Reading a modelled interface: a small helical binder on a DUF5830 family protein

The target is a DUF5830 family protein from an unclassified Haladaptatus, and the sequence shown may be only one domain of it. The binder is a minibinder of 72 residues. Both the structures and the outcomes below are computed, not measured, so every effect on binding is a prediction.

Target sequence: MPTRDTVELGVELLSKLELEELTLAEAIDRIETITTNPATTREILDIAEMRGVIERDGTLLRPQSGNYVKFESEVVTKEGEFTCRRCNAAITTGYFIKMQAGELGPFGSSCIRKVTGRD

Starting binder sequence: NIRKIKIATNTLKRLITSIKMNKIATKNYKRVAKSKKSSKKEVQRALDAVISYTDAVSLFGDLFTLEVKALN

Predicted starting complex, target first:
């Protein structure tokens, strides 16, 4: 069963996407950096839509918040031995997103940009 | 339209994988549930795996259906 913190982290991630529009598949890929549990994935999407964080139109999602991740203040780096949560590559610098519901990461530098929609 | 086809193809691959894993998890659950050597915790974990892959089949099945509709 999903924890409330996991669901809140997923909804918050969707609220912070720097994308006007993305597919459902692309949203699921991003949610999978938080959880691979399919029931939790569905709950995140349902709650995000119910709260107006996203709008859905078939396979398309449109984030509604515009409250993007501020890389200077909301992203922290740590040195160590990590596995990127997006691509599973071994990395020595981990990037973490500090959100209200918790911390998401680690990511490599390119993967954190892809997860947040910041090219 | 190539992008939509690529997305749907990837979803189909995930769906097929989920179906295969569901079959494997179901076979494992039947074996574990019948064994007198299995703890209640082991039986529950095997059942949880079946539920998880069933949920994955449902999620990617629904997604694939929407993606195919978007091609039309």
């Amino acid at each position: 069963m999903p924890t409330r913190d996991t669901v809140e982290l997923g909804v918050e991630l969707l609220s912070k996407l720097e994308l006007e529009e993305l597919t459902l598949a692309e949203a699921i890929d991003r949610i999978e950096t938080i959880t691979t549990n399919p029931a939790t994935t569905r709950e995140i999407l349902d709650i995000a839509e119910m709260r107006g964080v996203i709008e859905r139109d078939g396979t398309l999602l449109r984030p509604q918040s515009g409250n993007y991740v501020k890389f200077e203040s909301e992203v922290v780096t740590k040195e160590g031995e990590f596995t990127c949560r997006r691509c599973n590559a071994a990395i020595t610098t981990g990037y973490f997103i500090k959100m209200q519901a918790g911390e998401l990461g680690p990511f490599g530098s390119s993967c954190i940009r892809k997860v947040t929609g910041r090219d | 339209n190539i992008r939509k086809i690529k997305i749907a193809t990837n979803t189909l691959k995930r769906l097929i994988t989920s179906i295969k894993m569901n079959k494997i998890a179901t076979k494992n659950y039947k074996r574990v549930a019948k064994s007198k050597k299995s703890s209640k915790k082991e039986v529950q974990r095997a059942l949880d795996a079946v539920i998880s892959y069933t949920d994955a089949v449902s999620l990617f099945g629904d997604l694939f259906t929407l993606e195919v509709k978007a091609l039309n």

The site on the target is mostly helical. It offers greasy surface at L24, A25, I28, P38 and A39, acidic side chains at E26, D29 and E32, and a basic one at R42. Nearby loops add T36, N37, G58 and T59. The starting binder meets it with two helices. On helix 1, the binder's R14 forms salt bridges with the target's D29 and E32. On helix 2, binder residues D55, A56 and L59 sit against the target's P38, with L59 also reaching T41; S58 hydrogen-bonds to R42, D62 forms a salt bridge with R42, and L63 packs on L24 and A25. Each step below changes the reference, meaning the best design so far. Try to guess each result before reading the answer.

What happens when three mutations on helix 2 are made together: D to Y at position 55, D to E at position 62 and A to T at position 70? In the reference, D55 rests on the target's P38, D62 pairs with R42, and A70 only grazes T59.

The trio is strongly disfavored by the calculation, and the reference stands. The model settles on no trustworthy arrangement, so there are no new contacts to read. The three changes came together, so none can be singled out.

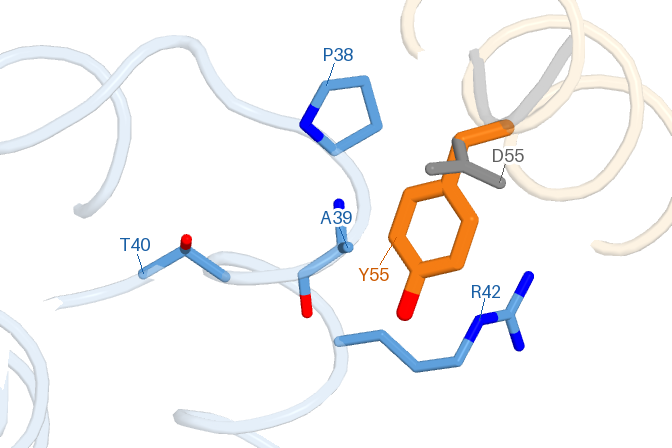
D to Y at position 55, old side chain gray and new one orange, laid onto the earlier design's pose, with the target's P38, A39, T40 and R42 in blue. Dashes in these pictures mark polar contacts in a single prediction; only those that persist from model to model count as bonds in the text.

What does E to N at position 67 do? This helix 2 residue makes only slight contact with the target's A25 and T59.

It is predicted to bind far worse, so E67 stays. Again no reliable pose emerges. The mutation removes a negative charge, but such light contacts do not explain so large an effect.

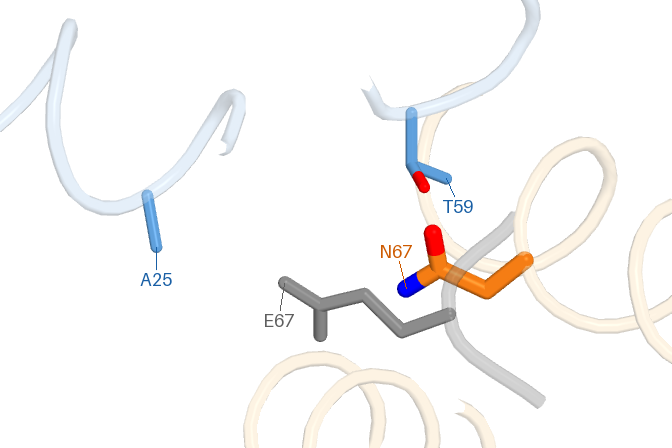
E to N at position 67, with the target's A25 and T59.

Near the end of helix 2, A70 lightly touches the target's T59. What if it becomes L?

The predicted effect is strongly negative, and the alanine is kept. The binding arrangement is no longer modelled with confidence. One possible reason is that a large greasy side chain suits the polar T59 poorly.

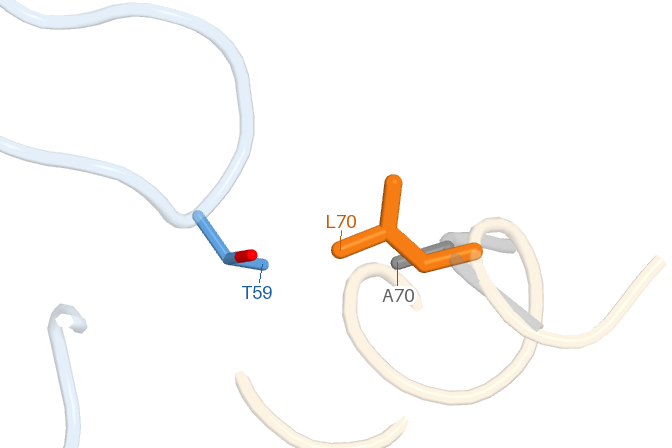
A to L at position 70, with the target's T59.

Now consider S to T at position 52, on helix 2, where the serine makes only faint contact with the target's P38. Does the extra methyl group matter?

The mutation is favored by the calculation, and T52 joins the reference. The threonine now packs against P38, probably because its methyl group gives the proline more nonpolar surface to meet.

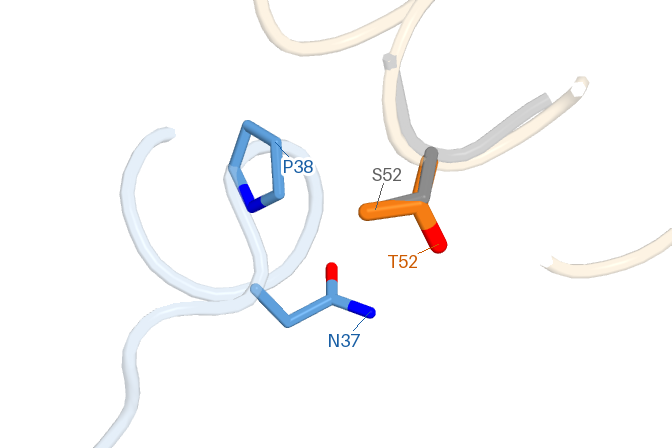
S to T at position 52, with the target's N37 and P38.

D55 packs on the target's P38 from helix 2. What follows from D to N, which removes the charge but barely alters the size?

The predicted effect is close to neutral, and the reference keeps D55. N55 packs on the same proline, which suggests that the negative charge does little here.

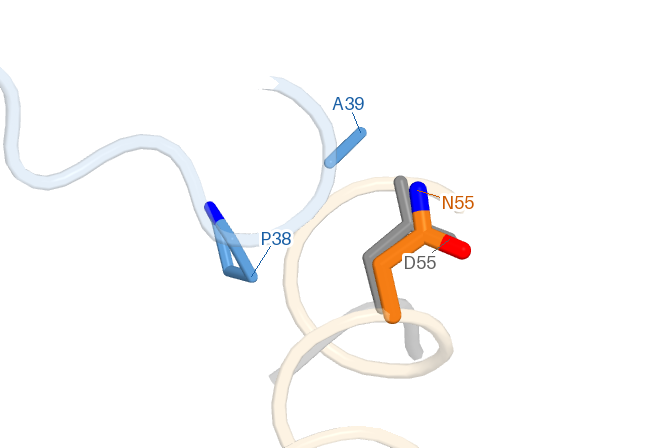
D to N at position 55, with the target's P38 and A39.

The next residue along, A56, is small and also lies against P38. How does A to I fare?

It is predicted to bind far worse, and the alanine remains. No dependable pose is left to inspect. Isoleucine is much bulkier, so a lack of room beside the proline is a plausible cause.

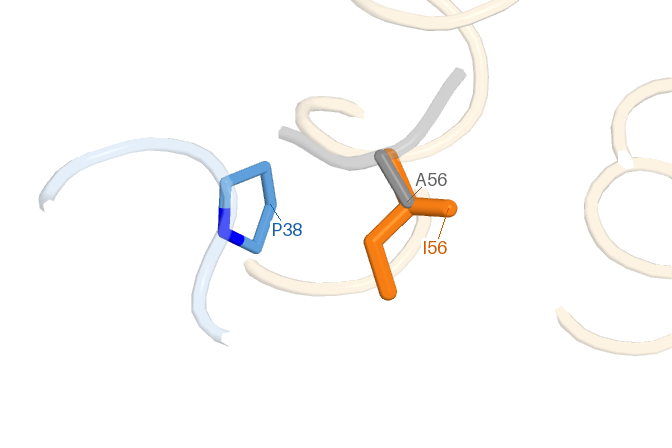
A to I at position 56, with the target's P38.

What if both helices change at once, with R to Y at position 14, A to M at position 56 and L to V at position 59? R14 holds the target's D29 and E32 through salt bridges, A56 packs on P38, and L59 packs on P38 and T41.

The combination is heavily disfavored, and none of it is carried forward. The model gives no arrangement worth trusting. Tyrosine cannot replace arginine's positive charge, but this step cannot divide the blame among the three.

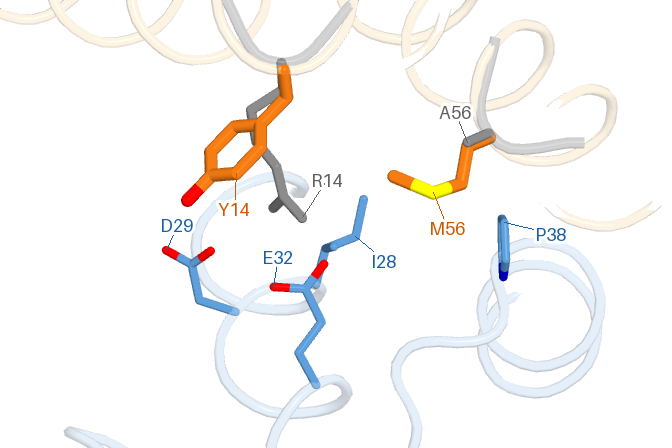
R to Y at position 14 and A to M at position 56, laid onto the earlier design's pose, with the target's I28, D29, E32 and P38.

Return to position 70, where the alanine still only brushes the target's T59. What does A to D do?

This mutation is predicted to bind better, and D70 enters the reference. The aspartate hydrogen-bonds to T59 and packs on it. A polar, charged side chain probably suits this threonine because it can form a hydrogen bond that alanine's side chain cannot.

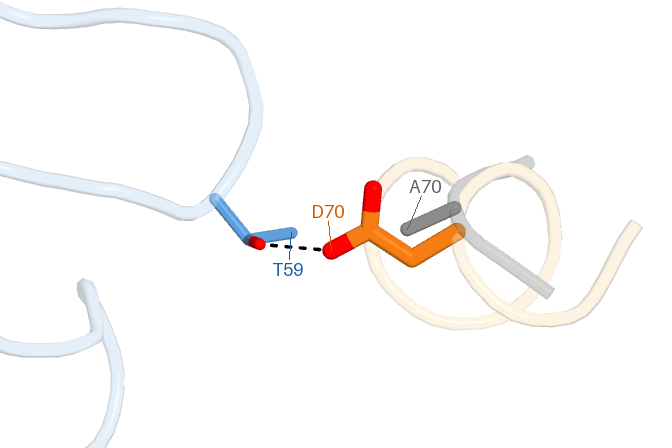
A to D at position 70, with the target's T59.

Three mutations come next: N to D at position 1, in the loop before helix 1; K to T at position 6, on helix 1; and T to F at position 52. N1 and K6 have no steady contact with the target, while T52 packs on P38. What does the set do?

The predicted effect is positive, and all three are carried forward. D1 and T6 still touch nothing steadily, but F52 packs on the target's T36, N37 and P38. The broad aromatic ring covers more surface, which may account for the gain, though the set does not isolate it.

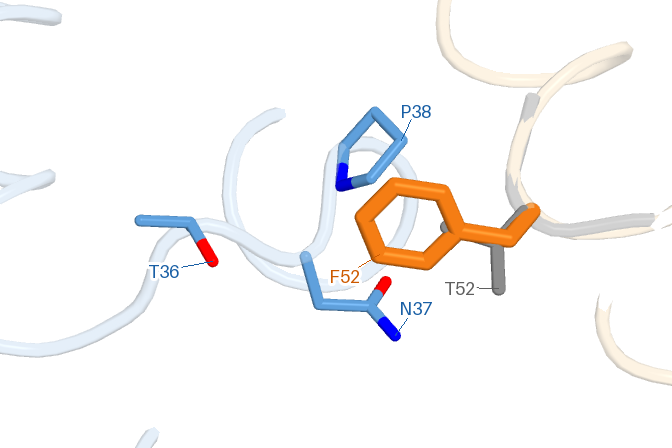
T to F at position 52, with the target's T36, N37 and P38.

L66, on helix 2, lightly touches the target's L24, R56, G58 and T59. What is the effect of L to E?

The calculation disfavors it, and L66 stays. E66 keeps only light contact with G58 and T59, losing L24 and R56. A charged side chain is a poor match for the greasy L24, which may be part of the cost.

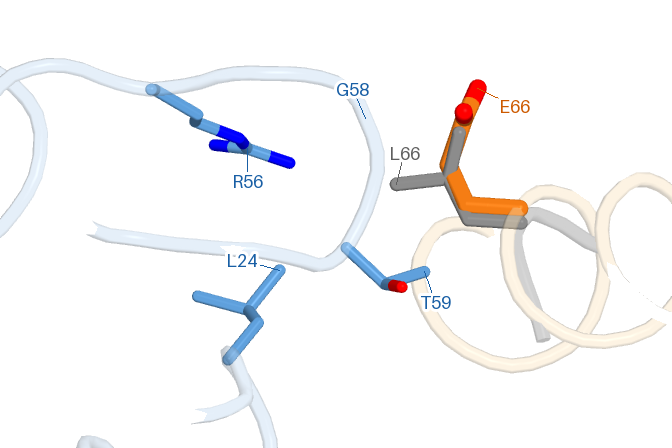
L to E at position 66, with the target's L24, R56, G58 and T59.

L59 packs on the target's P38 and T41. What if L to V at this position is made alone?

It is predicted to bind worse, so the leucine is retained. V59 still packs on P38, but it meets R42 instead of T41. Valine is shorter and offers less greasy surface, a likely reason for the loss.

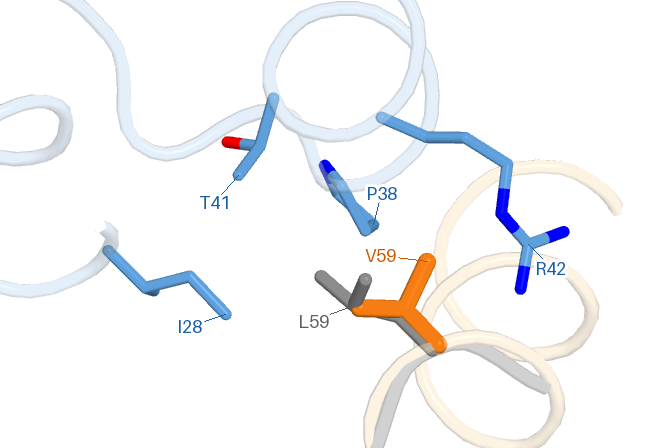
L to V at position 59, with the target's I28, P38, T41 and R42.

At position 56, the alanine packs on P38. How does the calculation judge A to S, a change that adds only a hydroxyl group?

It sees next to no difference, and A56 remains in the reference. S56 packs on the same proline. Serine is nearly as small as alanine, which probably explains why it is tolerated.

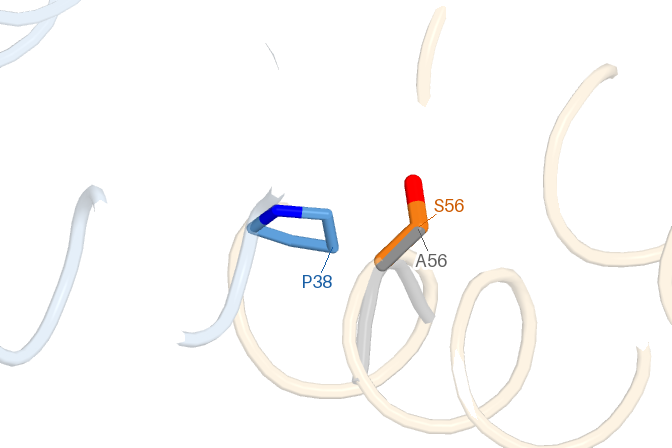
A to S at position 56, with the target's P38.

E67 still makes only slight contact with the target's A25 and T59. Would a greasy residue do more there, through E to L?

This mutation is predicted to bind far worse, and E67 is kept. L67 does pack on T59, but the binder's D70 no longer does. That exchange may contribute, yet the contacts do not fully explain the size of the drop.

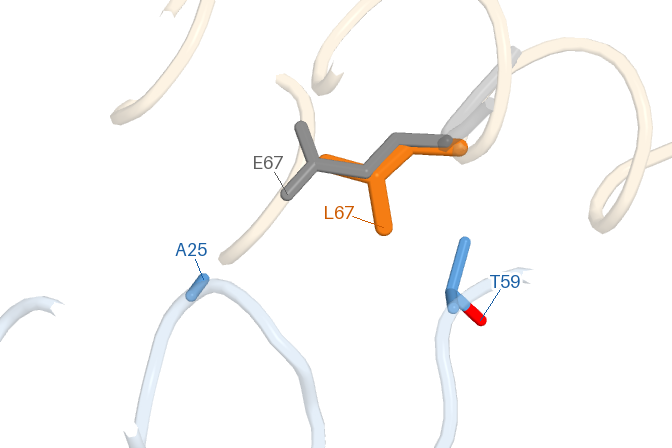
E to L at position 67, with the target's A25 and T59.

Three helix 2 residues now change together: D to S at position 55, A to F at position 56 and L to N at position 66. D55 packs on the target's P38 and A39, A56 packs on P38, and L66 lightly touches L24, R56, G58 and T59. What is the result?

The set is strongly disfavored by the calculation, and the reference is unchanged. No confident placement of the binder survives. The large phenylalanine at 56 and the loss of greasy surface at 66 could each hurt, but the step does not separate them.

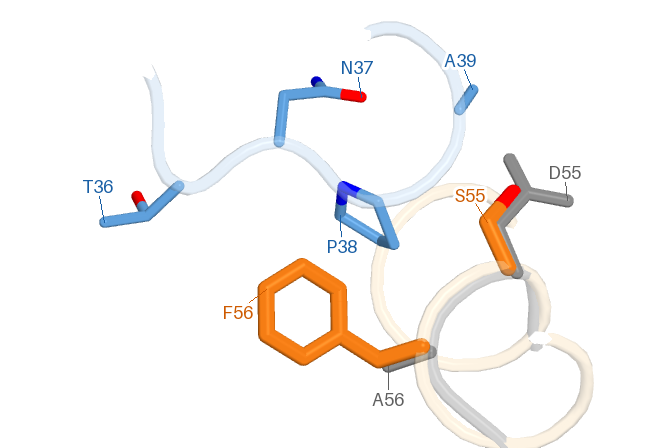
A to F at position 56 and D to S at position 55, laid onto the earlier design's pose, with the target's T36, N37, P38 and A39.

What about F to L at position 52, A to E at position 56 and E to A at position 67, all at once? F52 packs on the target's T36, N37 and P38, A56 on P38, and E67 grazes A25 and T59.

The predicted effect is severely negative, and all three are dropped. The modelled pose cannot be relied on. The step removes an aromatic ring, puts a larger charged residue against the proline and takes away the charge at 67, with no way to rank these changes.

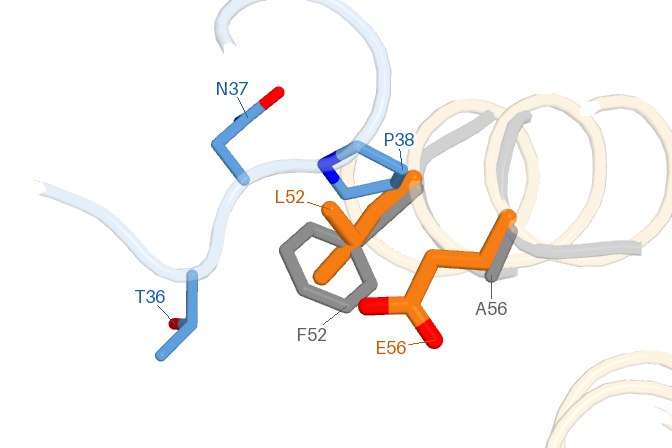
F to L at position 52 and A to E at position 56, laid onto the earlier design's pose, with the target's T36, N37 and P38.

D55 packs on the target's P38 and A39. What does D to E do, keeping the charge but lengthening the side chain?

The prediction hardly moves, and D55 stays. E55 packs on the same two residues, so the modest extra length seems to be accommodated without benefit.

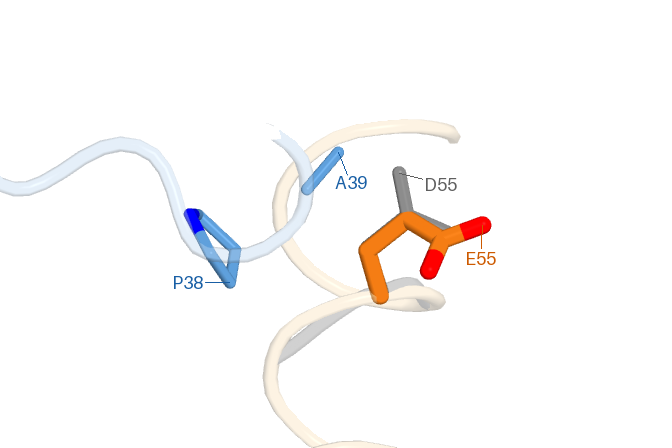
D to E at position 55, with the target's P38 and A39.

On helix 1, R14 now forms its salt bridge with the target's E32. What happens when R to A is made alone?

It is predicted to bind far worse, and the arginine is kept. A14 has no steady contact with the target, and the binder settles into a different pose. Losing the positive charge that pairs with E32 is the likely cause.

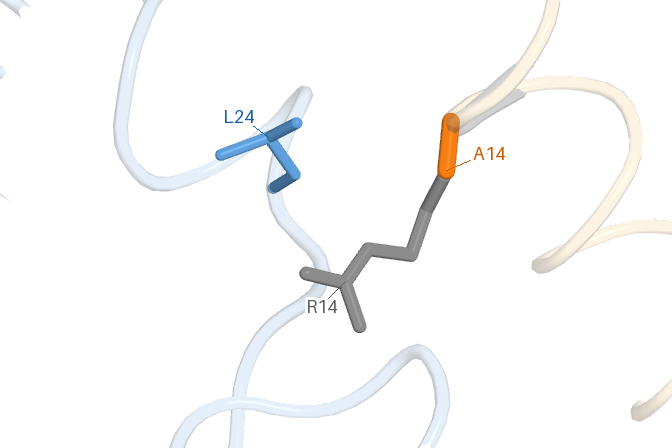
R to A at position 14, with the old binder laid onto the new pose and the target's L24 shown.

Finally, take three residues that have no steady contact with the target: T to K at position 6, on helix 1; K to S at position 36, in a loop; and E to D at position 42, on helix 2. What does changing them together do?

The calculation finds the set about equal to the reference, which is left as it was. None of the new residues gains a steady contact, in keeping with positions that lie away from the interface.

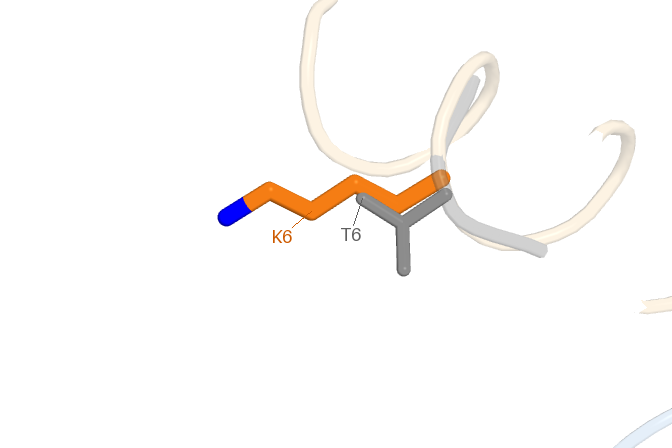
T to K at position 6, with no target residue close enough to be drawn.

The best design is therefore the reference carrying D1, T6, F52 and D70.

Final binder sequence: DIRKITIATNTLKRLITSIKMNKIATKNYKRVAKSKKSSKKEVQRALDAVIFYTDAVSLFGDLFTLEVKDLN

It is predicted to bind far better than the starting design, through a confidently modelled interface. F52 and D70 supply the new contacts described above, and the binder's R3 forms a salt bridge with the target's E26.

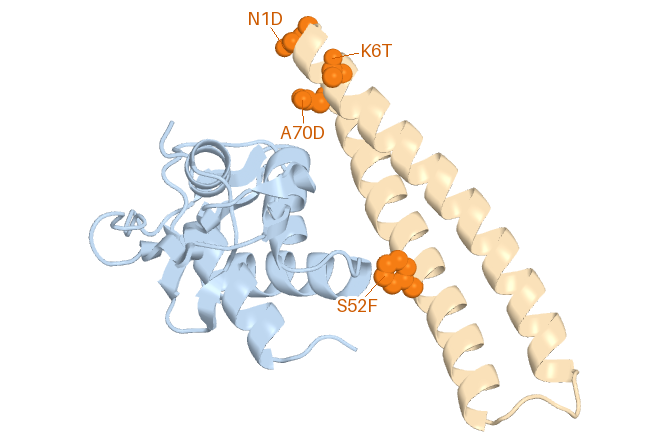
The whole final complex, target pale blue and binder pale orange, with side chains that differ from the start as orange spheres.

What, then, does this target want from a binder? The predictions favor a positive charge at position 14, facing the target's acidic E32; alanine there is costly. Around P38, they favor a small residue at 56, where alanine and serine serve equally and isoleucine does not, and leucine rather than the shorter valine at 59. Position 52 gains from threonine over serine, and probably from phenylalanine, although that arrived with two other mutations. Position 55 is forgiving: D, N and E score alike, while Y and S appeared only in failed combinations.

Toward T59, the predictions favor aspartate at 70 and argue against leucine. They also favor leucine over glutamate at 66, and keeping glutamate at 67, for reasons the contacts leave unclear. D62 pairs with R42, but its only mutation came within a failed set, so its importance is untested. S58 and L63 also make contacts, but were never changed. The broad lesson is to match charge with charge at E32, cover P38 without crowding it, and offer T59 a polar partner.